# Minibinder substitutions against an Rrf2 family transcriptional regulator

The target is an Rrf2 family transcriptional regulator from Planctomycetales.

Target sequence: MKLSRAALYGLHCLLQLAENDQQGPVPCRALAERGRMPERFLLQVLRTMVNADLLVSTRGVEGGYRLARPAAEITLLDLVEATEGKLTPEPPDVGNLSPAVSAQITAGLAEAVDAQRRCLAGVTMAELLAAEPEQADQHAVAG

Starting binder: SALEDYLEELVEEHGLDEDLLEEMRRIIRRMRRGEPDEEDEEIFAFFMRKLSSRERRRFMRLLAEQ

Modelled complex:
Amino acid sequence: MKLSRAALYGLHCLLQLAENDQQGPVPCRALAERGRMPERFLLQVLRTMVNADLLVSTRGVEGGYRLARPAAEITLLDLVEATEGKLTPEPPDVGNLSPAVSAQITAGLAEAVDAQRRCLAGVTMAELLAAEPEQADQHAVAG
Amino acid sequence: SALEDYLEELVEEHGLDEDLLEEMRRIIRRMRRGEPDEEDEEIFAFFMRKLSSRERRRFMRLLAEQ
């Protein structure tokens, strides 16, 4: 499985917001600048995450985005499904398979998707943040 | 148009943001008139990822019918 660019950008935003949760809402432009992400595309990702209850937007001059729930309650599954769509099995799109064969393939795919969902649900933003090196003003190691 | 009607249906059915619907309308117009920019392509791919395989095929067929 490979995370889309939208999922990677969304992940970066969730970690930025988790790191600075006490500092109030962060506008899209600031998230985009820190992550070196295209602002117009990121706005669509952020809006999608608001609709999925991962973020809350605040209107006005001091507005922006915050986590909707604690970082310990936001999972990698939540992010993937918000940005890439619900993980569901897709039935085979081959018209020459019998209904019985198609049903068995679909059942197998459903089991694989269920396992994938369980694995992704086991990874929280809090765990990912705890794995990062100390504070943002440290220099990145070359190479 | 049939494409615009289907786009609205997909946005509603998947509970997608109204702003994304407006972005997709603008992107489709740019695609018909010339070159979409790189961000247009990213947003288009983002929208398409939310669809099922059947929905993508139908959407692409309607898009091509211009």

All structures and binding changes here are computed predictions, not experimental observations.

## Trial 1: S53N

Against the starting design, the first parent, S53N was predicted to leave binding about unchanged. Binder S53, in helix 4, only grazed target E90, and asparagine made no lasting contact, so little seemed to be at stake. The parent stayed.

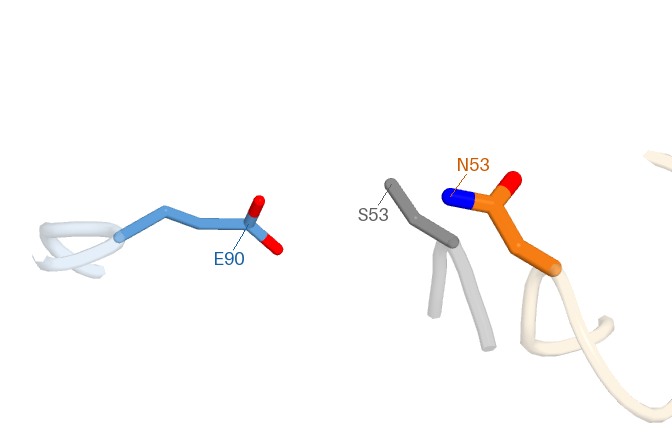
S53N near target E90, with the old side chain gray, the new one orange and target residues blue. Only one of the repeated predictions is pictured each time, with dashes for its possible hydrogen bonds; the text counts only contacts that most of the models share.

## Trial 2: D37S, F46Q, R57I

Introducing D37S, F46Q and R57I lowered predicted binding sharply, and the variant could not be placed reliably. In the parent, F46 in helix 3 lay against target A6, F41, Q44, T48 and T83, while D37 and R57 formed salt bridges with target R40 and D93. Polar glutamine would be a poor replacement for that ring, but the lost charges could also have mattered. All were discarded.

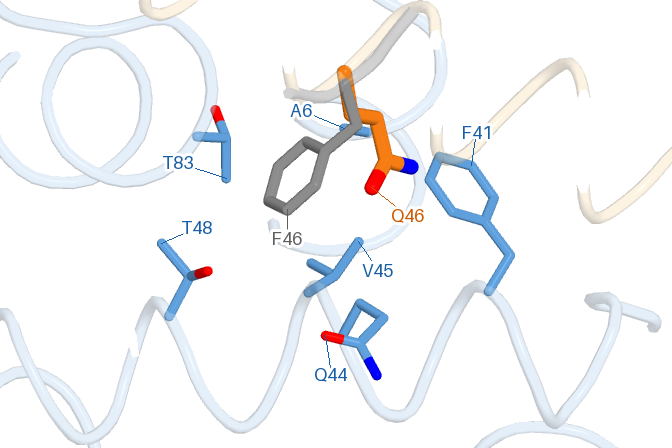
F46Q laid onto the parent's pose, with target A6, F41, Q44 and T48.

## Trial 3: D19G, E39D, R49H

This combination scored as a weaker predicted binder, with an uncertain binding mode, and was dropped. Binder D19 had bonded to target Q44 and R47, and R49 had rested on target S4 and E84. Binder E39 had hydrogen-bonded to the backbone of target R40 and F41, which a shorter aspartate might struggle to reach.

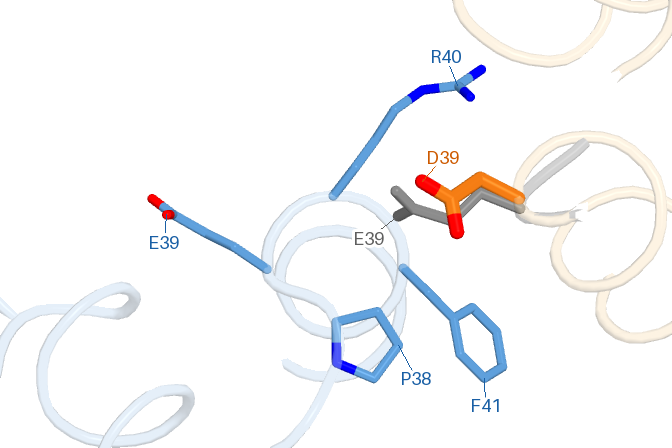
E39D beside target P38, R40 and F41.

## Trial 4: E42M

Once E42M was in the sequence, predicted affinity was higher. In helix 3, glutamate had lain against target R5 and F41 and formed a salt bridge with R5. Methionine gave up the bridge, kept both neighbors and added target P38. A flexible, nonpolar chain probably suited the proline and aromatic rings better than a charge did. This became the parent.

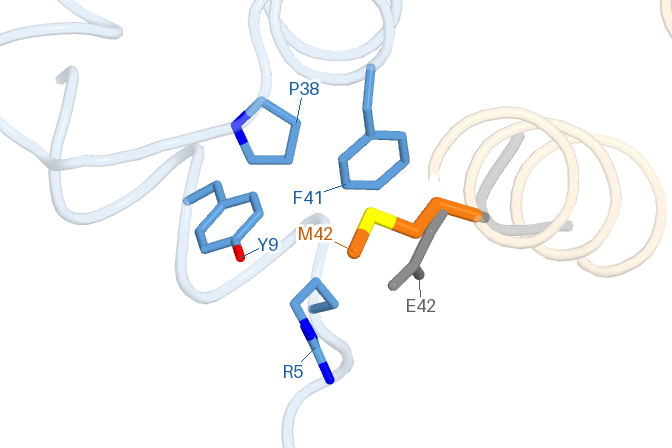
E42M among target R5, Y9, P38 and F41.

## Trial 5: D17T, R30K, D37Y

The computed result for these three was much weaker binding. Binder T17 leaned on target N51 instead of pairing with R47, and Y37 lost the salt bridge to target R40. K30 no longer held a positive charge against R40, but any relief was evidently outweighed. The parent stayed.

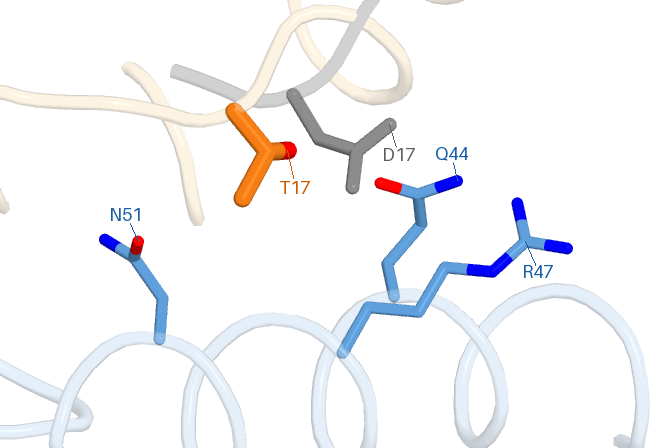
D17T near target Q44, R47 and N51.

## Trial 6: E39Q, I43E, K50G

Against the parent, this set was predicted to make a far poorer binder, with no dependable placement. Binder I43 had nestled against target R40, F41 and Q44, where a carboxylate could be costly to bury. E39Q also removed the charge facing the target backbone, while K50 had only brushed target T48 and A82. None was kept.

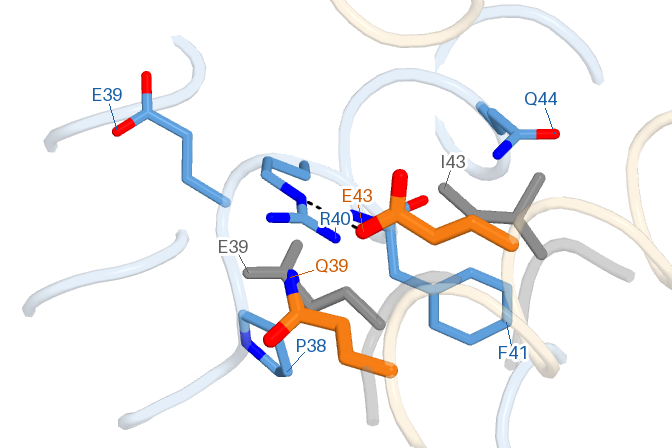
I43E and E39Q with target P38, R40, F41 and Q44.

## Trial 7: D19W, I43A, R49K

Introducing these substitutions lowered predicted binding. Binder W19 lay against target L43, Q44 and R47 but lacked aspartate's polar bonds. A43 kept only a backbone hydrogen bond to target Q44, and K49 preserved a salt bridge to target E84. Binder E23 also lost its bridge to target R40. New contacts elsewhere apparently did not compensate, and the parent stayed.

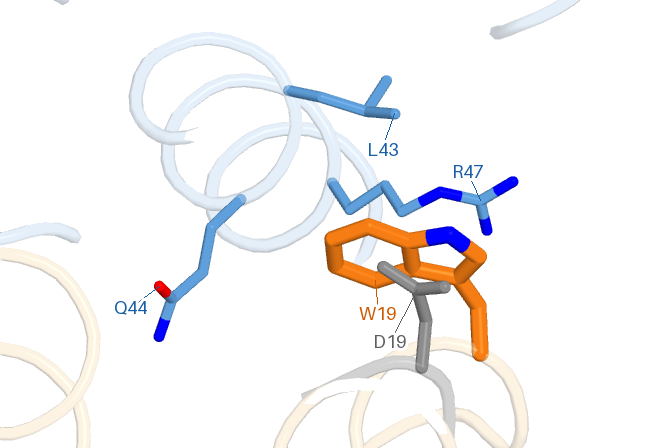
D19W beside target L43, Q44 and R47.

## Trial 8: E39Q, D40E, I43R

This variant came out far below the parent in predicted binding, had no trustworthy docked structure and was dropped. Binder D40 had paired with target R40, and glutamate retained the charge for that. The likelier problems were neutralizing binder E39 and replacing I43 with an arginine right beside target R40.

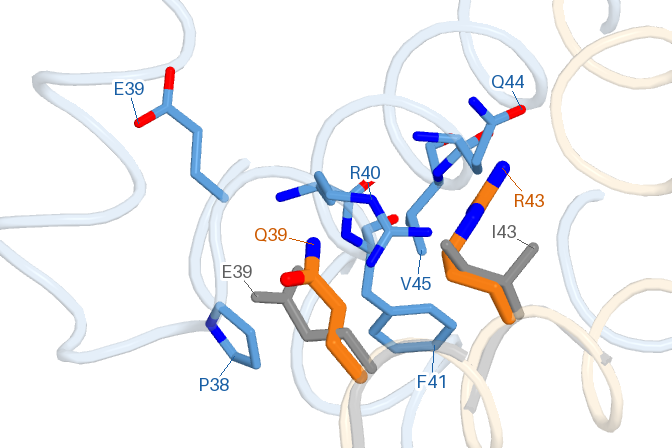
E39Q and I43R laid onto the parent's pose, with target R40, F41 and Q44.

## Trial 9: E23T, R30K, E39R

With these in the sequence, predicted affinity was much lower and the binder's position unresolved. E23T removed a salt bridge from helix 2 to target R40, and E39R reversed a charge next to the same arginine. Both plausibly mattered more than the conservative R30K. The parent stayed.

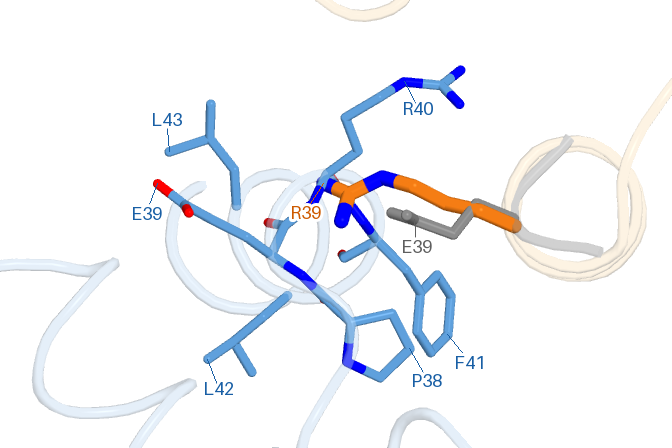
E39R laid onto the parent's pose, with target P38, R40 and F41.

## Trial 10: M42F, F46S

The calculation gave far weaker binding for this pair and no credible arrangement of the complex. Binder M42 and F46 had both covered target F41. Serine would leave much of that surface bare, and a rigid ring at 42 might not fit where methionine did. Neither was tested alone or kept.

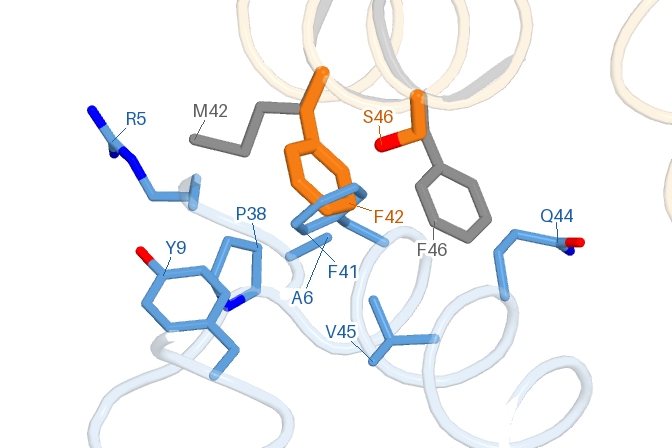
M42F and F46S laid onto the parent's pose, with target R5, A6, P38 and F41.

## Trial 11: D17P, D19S

Against the parent, D17P with D19S was predicted to make a better binder. Both salt bridges to target R47 disappeared. However, P17, in the loop before helix 2, settled against target R47 and T48, and S19 kept the hydrogen bond to target Q44. The backbones of binder G15 and L20 gained hydrogen bonds to target N51 and Q44, respectively, and binder E23 also met Q44. A snugger fit seemed to outweigh the lost charges, though neither substitution was isolated. Both were carried forward.

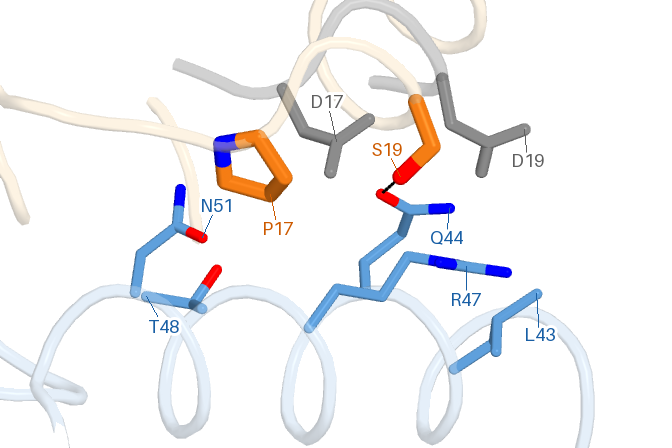
D19S and D17P with target Q44, R47, T48 and N51.

## Trial 12: L20W, D40E

Introducing L20W and D40E cut predicted binding greatly. Binder E40 still paired with target R40. W20 hydrogen-bonded to target Q44 but lost leucine's close fit against it, and binder P17 shifted from target T48 toward N51. The bulky indole may have unseated the loop. The parent stayed.

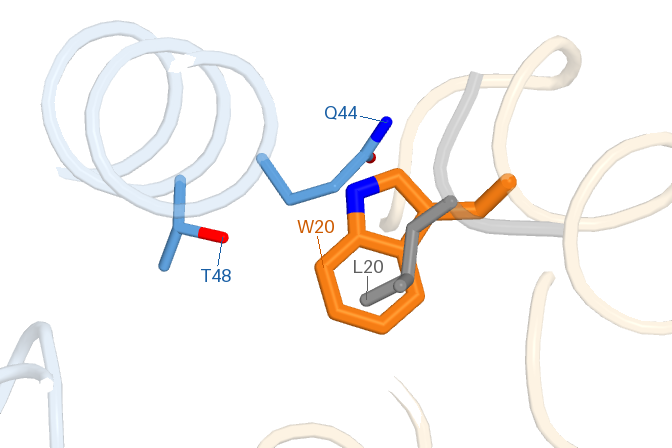
L20W near target Q44 and T48.

## Trial 13: I27S, D37R

This pair ranked far behind the parent in predicted binding and was discarded. Binder I27 had only skimmed target R40, whereas D37 had formed a salt bridge with it. Neither replacement held on to the target, and binder I43 came away from target R40, F41 and Q44. Charge repulsion or a loosened binder core could have been responsible.

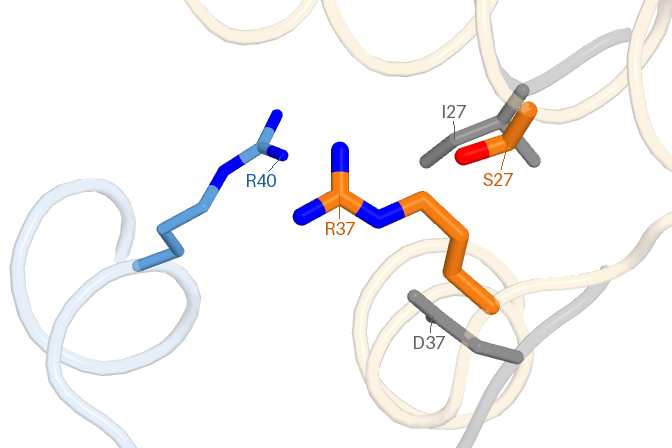
D37R and I27S near target R40.

## Trial 14: L16F, E23L

Once L16F and E23L were present, predicted affinity was far lower, and no convincing complex emerged. Binder L16 had made only glancing contact with target T48 and N51. E23 had lain along target R40 and Q44 and paired with R40's charge, which leucine could not do. Both were dropped.

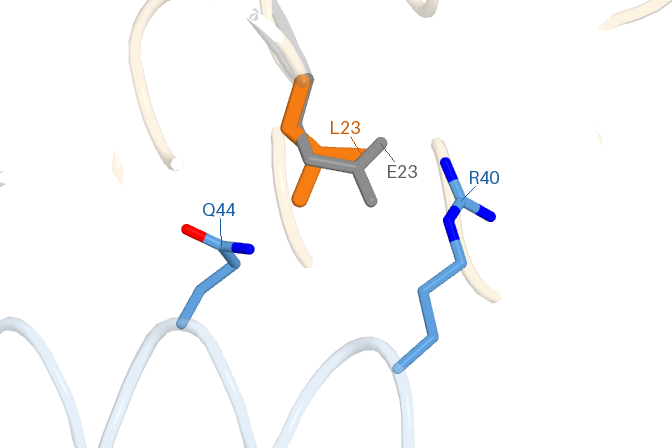
E23L laid onto the parent's pose, with target R40 and Q44.

## Trial 15: E38D, E39F, R56K

Computed binding for this set was much weaker. Binder positions 38 and 56 made no persistent target contact before or after, which cast suspicion on E39F. Phenylalanine still touched target P38 and R40 but could not hydrogen-bond to the backbone of R40 and F41. Binder I43 also lost touch with target F41 and Q44. The parent stayed.

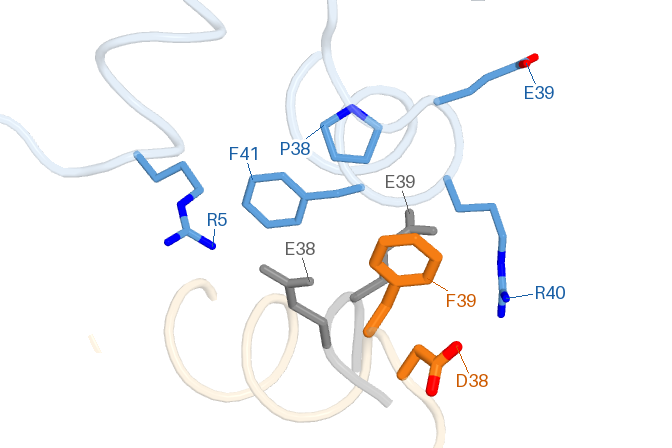
E39F and E38D with target R5, P38, R40 and F41.

## Trial 16: R49N

Against the parent, R49N was predicted to leave binding essentially unchanged. Arginine, late in helix 3, had rested on target S4 and E84, while asparagine only brushed S4, T83 and E84. The long, charged side chain appeared dispensable. The parent stayed.

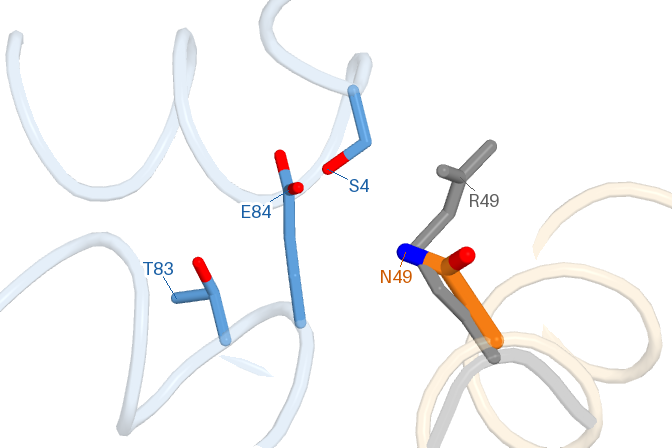
R49N near target S4, T83 and E84.

## Trial 17: R49N, K50H, S53G

Introducing these three raised predicted binding. Binder H50 kept lysine's hydrogen bond to the backbone of target A82 and its contact with G85, while trading target E84 for T83. G53 hydrogen-bonded to target E90 through its backbone, replacing a bond S53 made in this parent. N49 remained peripheral. Since R49N alone had been neutral, the gain probably involved K50H, S53G or the combination, though these modest contact changes did not clearly explain it. All three were kept.

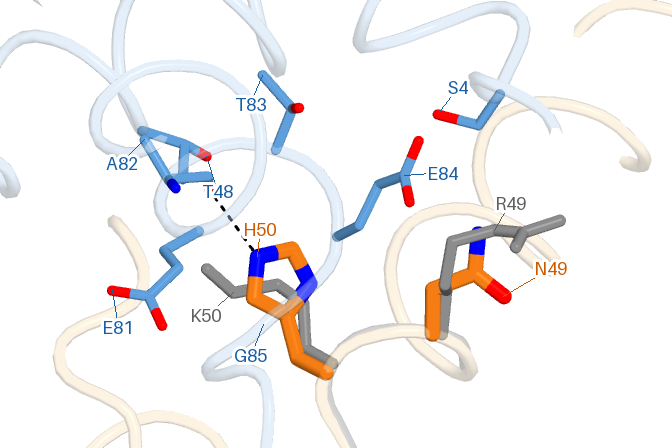
K50H and R49N with target S4, A82, T83, E84 and G85.

## The resulting design

The best design overall carried D17P, D19S, E42M, R49N, K50H and S53G. It was predicted to bind far better than the start, with a confidently modelled interface.

Final binder: SALEDYLEELVEEHGLPESLLEEMRRIIRRMRRGEPDEEDEMIFAFFMNHLSGRERRRFMRLLAEQ

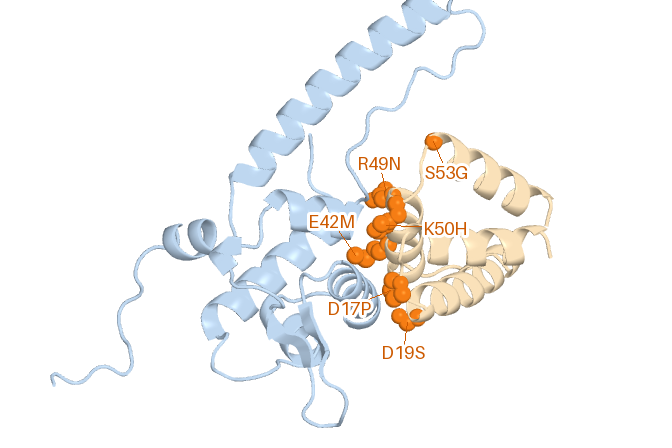
The final complex, with the target pale blue, the binder pale orange and side chains that differ from the start as orange spheres.

## What this target wants from a binder

The predictions favored nonpolar side chains from binder helix 3 around target F41: methionine at 42, isoleucine at 43 and phenylalanine at 46. E42M was the only gain traced to a single substitution.

They also favored acidic binder residues around target R40, namely E23, D37, D40 and E39, the last hydrogen-bonding to the target backbone. Every variant that altered one of these did worse, although always with other substitutions alongside.

Near target Q44, R47 and T48, the models preferred binder P17 with a small, polar S19 over the original aspartates. At the other edge, H50 and G53 together suited target A82 to G85 and E90, while position 49 did not need arginine.

On these predictions, the things to avoid are removing or reversing the negative charges around target R40, putting small or polar residues at binder 43 or 46, and placing tryptophan at binder 19 or 20. Because those losses came from combined substitutions, each warning remains an inference.